Substitutions in a minibinder against a Kurthia DUF695 protein

The target is a DUF695 domain-containing protein from Kurthia.

Target sequence: MGYVTYLGINFPVDDLTIAKDFNFHLNSEHTDRLALTTVQNEFLHTKYVYAIQLPGELDDLNPQAKIESPIDYELARESLALLILLLRNNLHANDFAAVYFCWFGDEEEKLLGAAEIDLLSSQIPEIHTEERFLIRFNK

Starting binder sequence: MSNGKPVEEMNLEELVMEYIRVFGEALDLAMKLGHNTPALKKGFNFMIVMKDGKASPEDIREMRKRLLELIEEYKERLK

Predicted complex (target, then binder):
């Protein structure tokens, strides 16, 4: 079990038409309900929280991974881009979403970094991530 | 090809990187079109198959070809 990615949104995932099309692997058998509550209350602050699976792990969005693990870096880049597209197309105006990712078992540990992404921007920003990291998406 | 090497001559690692590059191009165009996610579903799910080591080089070449066709369709819609 490697990294876990938690998605926070303010409406039920059943209302995300595109999530059904992309087979997000929501609420996998490895999801700890205490971990979901902890992440929701401490980091995401959204009404609903889900464990999701992406082709890339978002902690690979950093210069060291780009050099040492370029396939992993590019998978993470495209995973972020796809997530931005899905959220842009599905969030209501003035809503927000967030993702938090950490090693399995680290959900109660201190946040190490954060970034903010404007979903209305025409460009996907370059962000530098690491473990125990929060990304907030604003519409 | 982007590095001049034909896809028929690429090893598995090169094919995986090329697929990701082509998927990224398709996704960028889809973002400009606003909403065309059903056509990308197959390409996205295939990235998971590739990451799991379950894709043959022939599978990757075929899926890349389908993405190139989608890219041409998206470019036509953006005219």
């Amino acid at each position: 079990m490697g990294y876990v990615t938690y998605l926070g949104i303010n409406f039920p995932v059943d209302d995300l038409t595109i999530a059904k099309d992309f087979n997000f692997h929501l609420n996998s058998e490895h999801t700890d309900r205490l971990a979901l509550t902890t992440v929701q209350n401490e980091f995401l602050h959204t009404k609903y929280v889900y464990a999701i699976q992406l082709p890339g792990e978002l902690d690979d969005l950093n210069p060291q991974a780009k050099i040492e693990s370029p396939i992993d870096y590019e998978l993470a880049r495209e995973s972020l881009a796809l997530l931005i597209l899905l959220l842009r197309n599905n969030l209501h105006a003035n809503d927000f979403a967030a993702v938090y990712f950490c090693w399995f078992g680290d959900e109660e540990e201190k946040l190490l970094g954060a970034a903010e992404i404007d979903l209305l921007s025409s460009q996907i920003p370059e962000i530098h991530t690491e473990e125990r990291f929060l990304i907030r998406f604003n519409k | 090809m982007s590095n001049g090497k034909p896809v028929e001559e690429m090893n598995l690692e090169e094919l995986v990187m090329e697929y990701i590059r082509v998927f990224g191009e398709a996704l960028d165009l889809a973002m400009k079109l606003g909403h065309n996610t059903p056509a990308l579903k197959k390409g996205f799910n295939f990235m998971i198959v590739m990451k799991d080591g379950k894709a043959s080089p022939e599978d990757i070449r075929e899926m890349r070809k389908r993405l190139l066709e989608l890219i041409e369709e998206y470019k036509e819609r953006l005219k």

Every structure described here, and every gain, loss or tie in binding, is computed rather than measured.

The first variant is L27R, in binder helix 1, where the leucine rests on target A81 and L82. The predicted verdict is an equivalent binder, so the starting design remains the running best. Arginine keeps the A81 contact and trades L82 for a salt bridge with target E78, an exchange that appears roughly even.

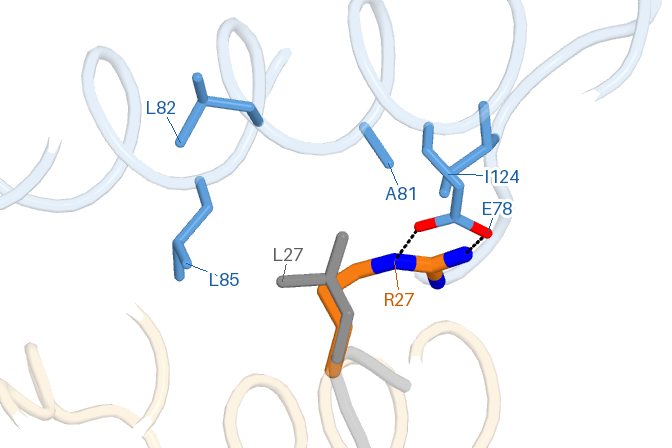
Binder L27R near target E78, A81 and L82, with the old side chain gray, the new one orange and target residues blue. Only one of the repeated predictions is pictured each time, with dashes for its possible hydrogen bonds; the text counts only contacts that most of the models share.

F44E replaces a helix 2 phenylalanine that lies against target F22, P55 and L82. Predicted affinity stands far below that of the running best. The binder cannot be placed with confidence, but a carboxylate probably suits this nonpolar patch poorly.

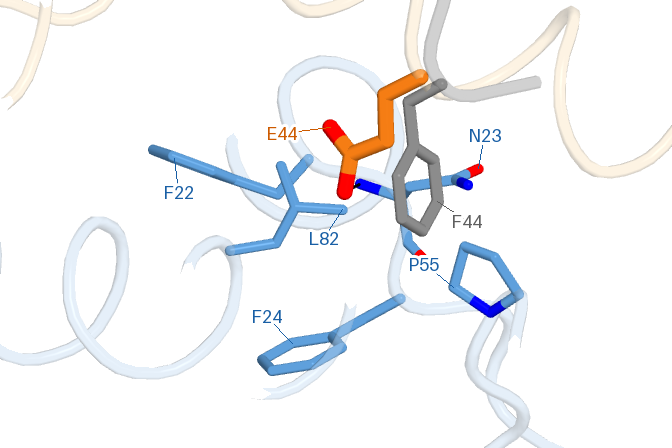
Binder F44E near target F22, P55 and L82.

K41L changes a helix 2 lysine that touches target D21 and hydrogen bonds to its backbone. Checked in silico, it looks like a large upgrade, and it becomes the running best. Leucine gives up the hydrogen bond but meets target I18 and F22 as well as D21, and covering those hydrophobic side chains likely explains the gain. Neighboring contacts also rearrange in this design, on which the next variants are built.

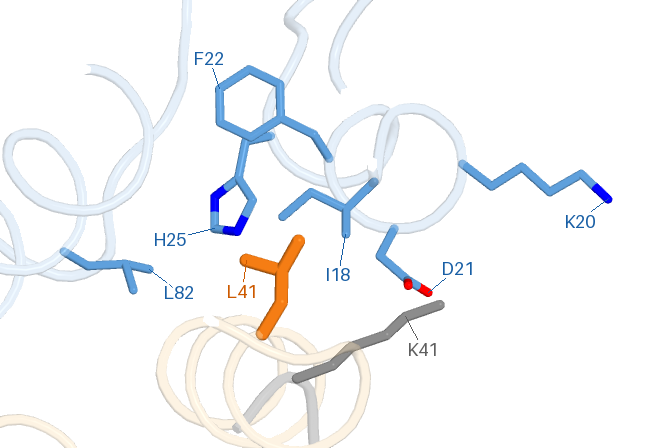
Binder K41L near target I18, D21 and F22.

I48P alters a helix 2 isoleucine in contact with target F24, Q53, L54 and P55. Introduced into this binder, it is predicted to impair binding. Proline retains only P55, and since it lacks a backbone amide hydrogen, it may also distort the helix.

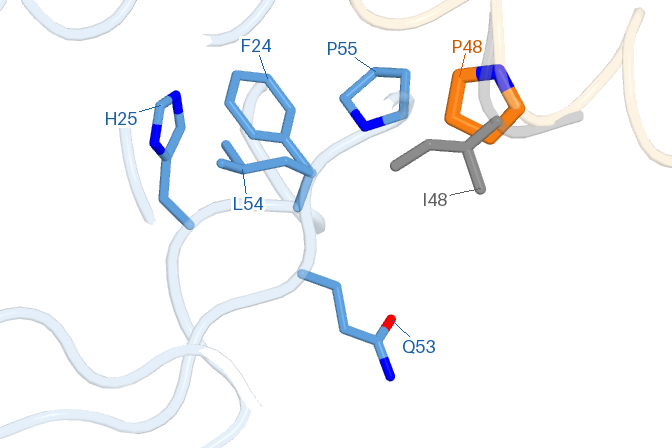
Binder I48P near target F24, Q53, L54 and P55.

N36K falls in the binder's loop, where asparagine touches target L85 and hydrogen bonds to N89. In the model, this substitution strongly disfavors binding. Lysine leaves both partners for a salt bridge with target D21, which seems poor compensation for vacating that site.

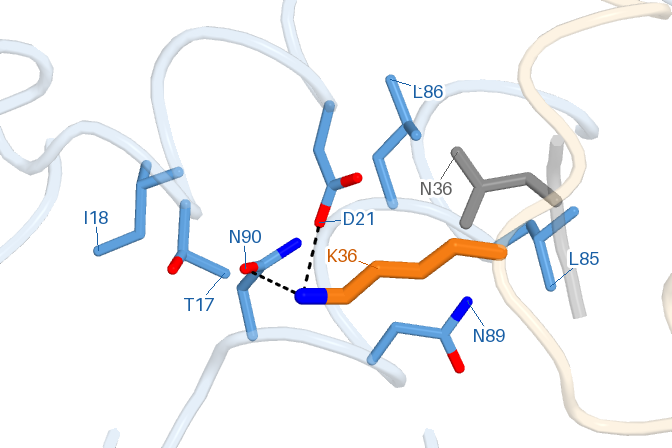
Binder N36K near target D21, L85 and N89.

F44M replaces the ring that, in the running best, sits among target H25, L54, P55, S79 and L82. The computed verdict is an impaired binder. Methionine holds H25, P55 and L82 but loses the others, suggesting that a flexible nonpolar chain only partly fills the ring's space.

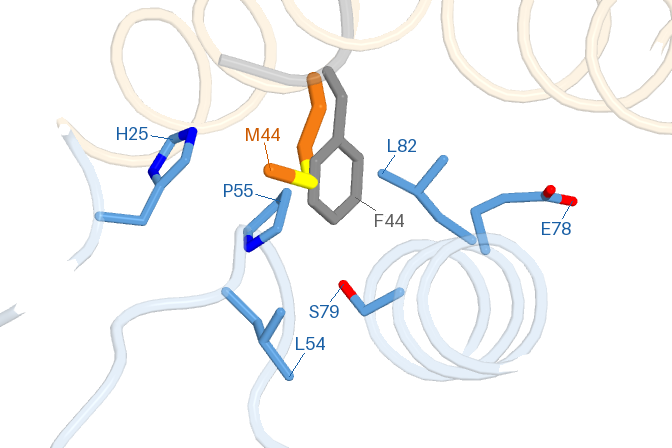
Binder F44M near target H25, P55 and L82.

F44K puts a positive charge in place of the same ring, beside target P55 and L82. Modelled affinity falls far below that of the running best. The binder shifts, and residue 44 now meets only target D21, with a hydrogen bond between their backbones. The cost of burying a charge probably drives it from the pocket.

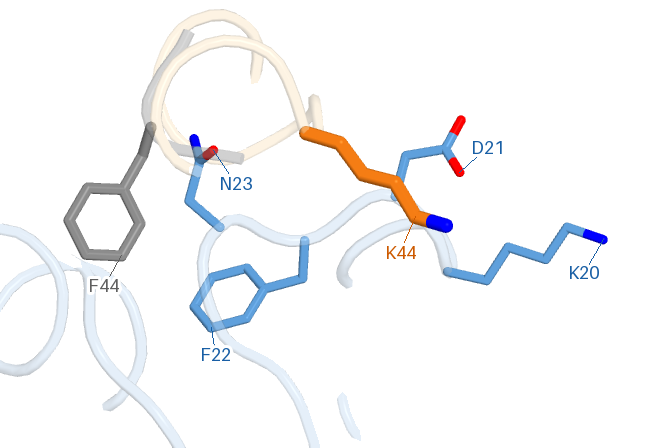
Binder F44K near target D21 and F22, with the old binder laid onto the new pose.

G24N adds a side chain to a helix 1 glycine whose backbone hydrogen bonds to target E78. In silico, it looks like a major downgrade. Asparagine bonds to target E74 and R77, but binder L27 and L40 both lose target L82, and binder N36 loses target L85. The added bulk may wedge the surfaces apart.

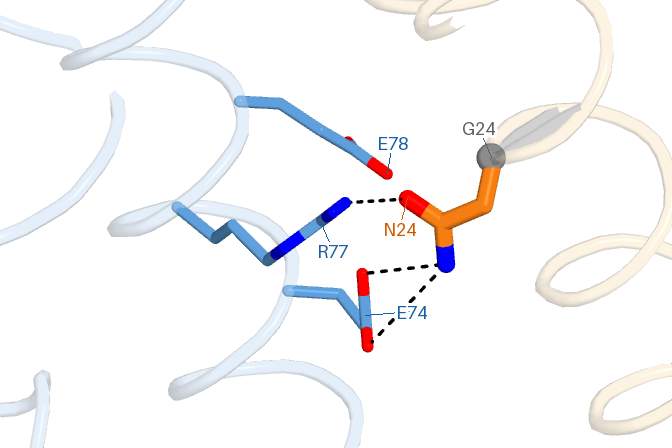
Binder G24N near target E74, R77 and E78, with the old binder laid onto the new pose.

P38R replaces a helix 2 proline that only grazes target D21. Once introduced, it is expected to impair binding severely. Arginine reaches target K20 and forms a salt bridge with D21, while binder L41 loses target F22 and binder I48 loses target L54. Disturbed packing along helix 2 plausibly outweighs the new charge pair.

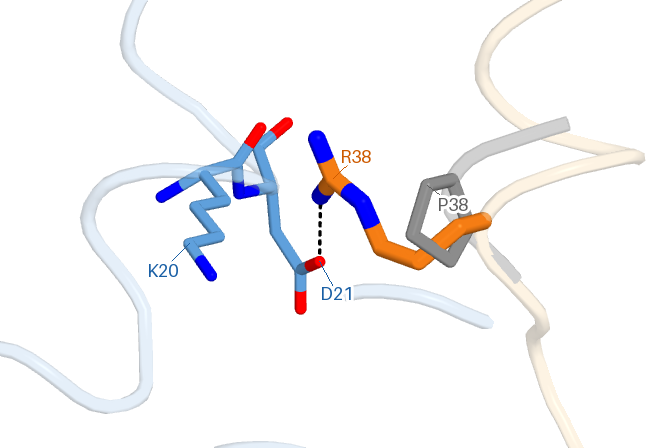
Binder P38R near target K20 and D21.

I48W enlarges the side chain lying against target F24, Q53, L54 and P55. Its computed influence on binding is about neutral, and it is not carried forward. The pose moves and tryptophan finds no stable partner, while binder D28 pairs with target R77 and binder A30 meets target L85. These gains may offset the losses.

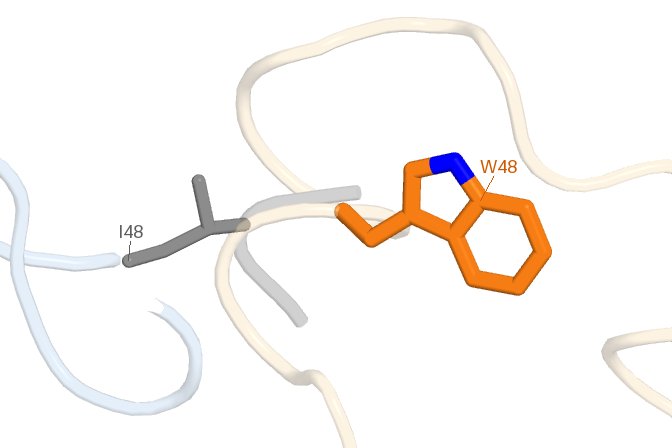
Binder I48W, with the old binder laid onto the new pose and no target residue close enough to draw.

N45Q lengthens a helix 2 asparagine that touches target F24 and H25 and hydrogen bonds to H25 and the D21 backbone. The predicted verdict is an equivalent binder, and asparagine stays. Glutamine merely brushes F24, so those hydrogen bonds may be worth little, or new packing elsewhere may make up for them.

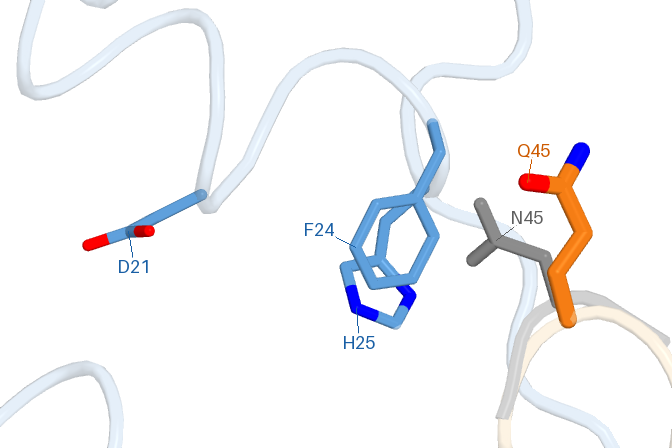
Binder N45Q near target D21, F24 and H25.

L27A trims the leucine that now touches target E78, A81 and L82. Expected affinity stands far below that of the running best. Alanine scarcely reaches target E78, A81 and L85. Given the tie with arginine, the position seems to need a side chain long enough to span the gap.

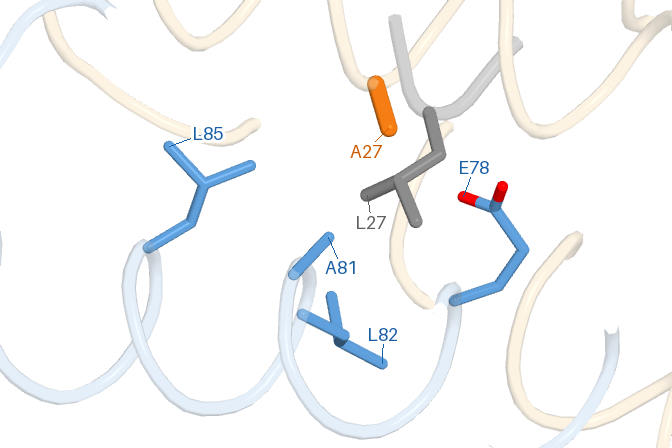
Binder L27A near target E78, A81, L82 and L85.

N36F replaces the loop asparagine next to target L85 and N89. Checked in silico, it looks like a wash, and the running best is unchanged. The ring contacts target I18, L82, L85, L86 and N89 but cannot make the N89 hydrogen bond, so wider packing may just repay that loss. Unlike lysine, it stays at the original site.

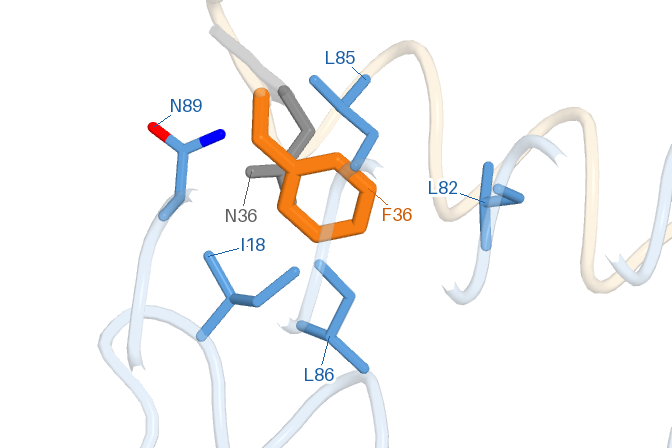
Binder N36F near target I18, L82, L85, L86 and N89.

F44I substitutes a branched chain for the ring among target H25, L54, P55, S79 and L82. In this binder, it is predicted to impair binding greatly. Isoleucine touches target F22, P55 and L82, and binder I48 loses target Q53 and L54. Hydrophobicity is apparently insufficient without a matching shape.

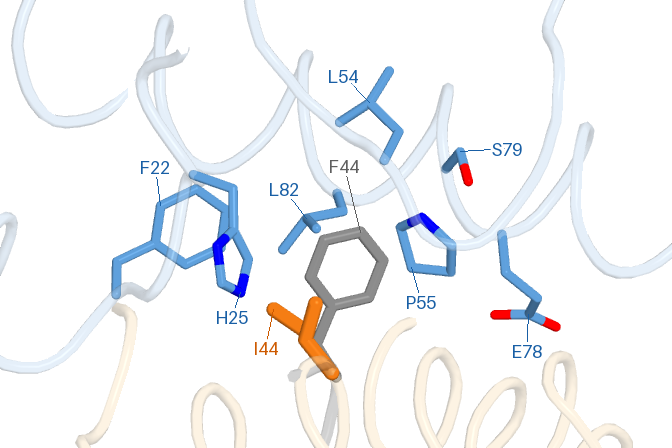
Binder F44I near target F22, P55 and L82.

F44V puts a still smaller branched residue in place of that ring and its contacts. The computation has it strongly disfavoring binding. Valine keeps only target P55 and L82. Like isoleucine, it branches next to the backbone, which limits reach and suits helices less well, perhaps explaining why methionine costs less.

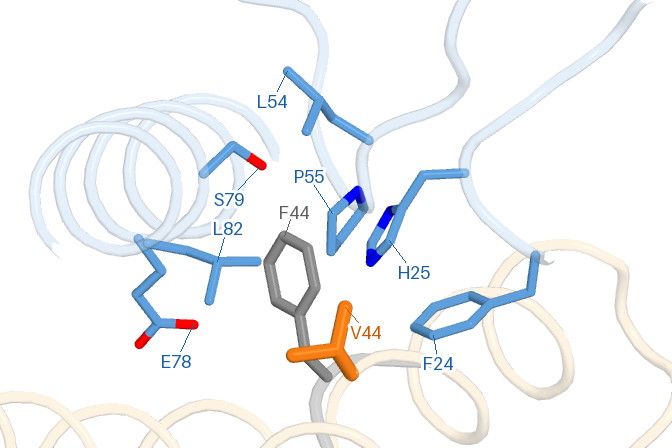
Binder F44V near target L54, P55, S79 and L82.

L40M exchanges a helix 2 leucine that leans on target L82. The modelled verdict is a greatly impaired binder. Methionine makes no lasting contact and the pose shifts, separating binder I20 from target L75 and binder L27 from target L82. The contacts do not explain why so mild a change moves the binder.

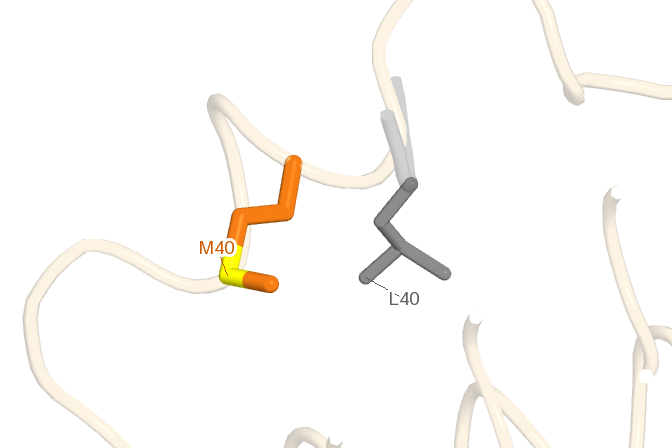
Binder L40M, with the old binder laid onto the new pose and no target residue close enough to draw.

G24I places a nonpolar side chain on the glycine whose backbone bonds to target E78. Predicted affinity lies far below that of the running best. No reliable bound arrangement emerges. With both asparagine and isoleucine faring badly, lack of room is a likelier cause than polarity.

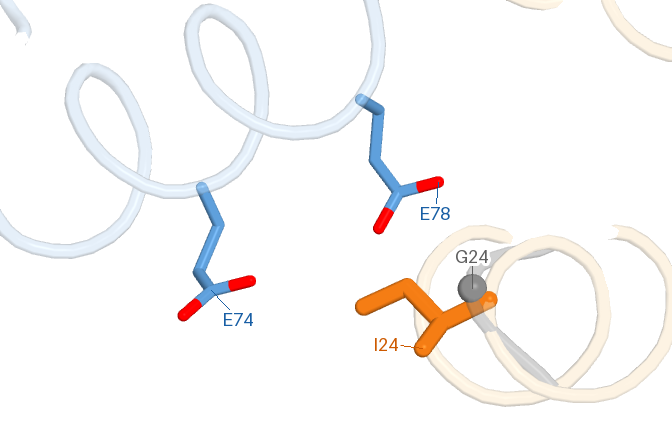
Binder G24I near target E74 and E78.

D28R reverses the charge of a helix 1 aspartate that has no consistent target partner. In silico it looks like an upgrade, and it becomes the running best. Arginine forms a salt bridge with target E78 and lies against target I124, although binder G24 and L27 lose their E78 contacts. Replacing a negative charge near that glutamate with a long, positive side chain probably supplies the benefit.

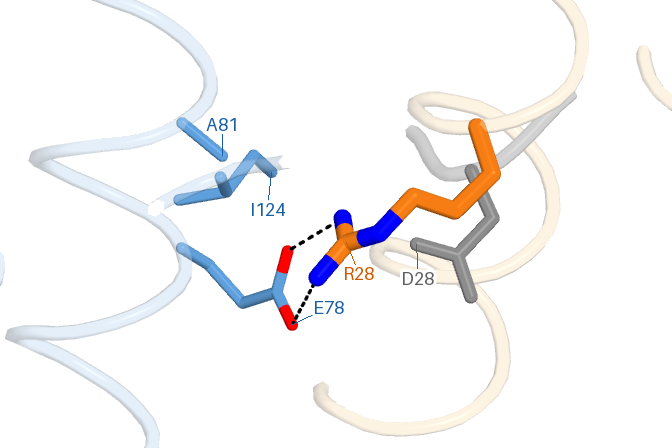
Binder D28R near target E78, A81 and I124.

The best design overall carries K41L and D28R. It is predicted to bind far better than the start, with a confidently modelled interface.

Final binder sequence: MSNGKPVEEMNLEELVMEYIRVFGEALRLAMKLGHNTPALLKGFNFMIVMKDGKASPEDIREMRKRLLELIEEYKERLK

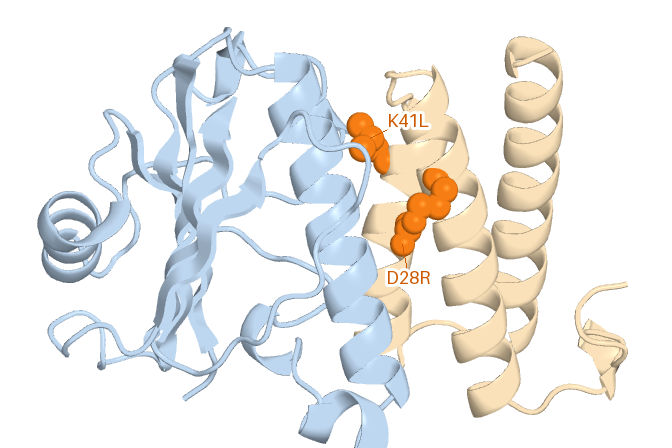
The final complex, with the target pale blue, the binder pale orange and the K41L and D28R side chains as orange spheres.

For this target, the predictions favor a hydrophobic center on binder helix 2. Position 44 prefers phenylalanine against target L54, P55, S79 and L82 over every replacement tried. Position 41 prefers leucine to lysine beside target I18 and F22, and binder L40 and P38 are best retained despite little direct contact. On helix 1, they favor glycine at 24, a side chain with reach at 27, and arginine at 28 to pair with target E78. Binder position 36 accepts asparagine or phenylalanine, both of which stay against target L85 and N89, while positions 45 and 48 show some latitude.

The predictions argue against charged or short branched residues at binder position 44, added bulk at 24, alanine at 27 and proline at 48. They also disfavor lysine at 36 and arginine at 38, where a salt bridge to target D21 comes with the loss of existing packing.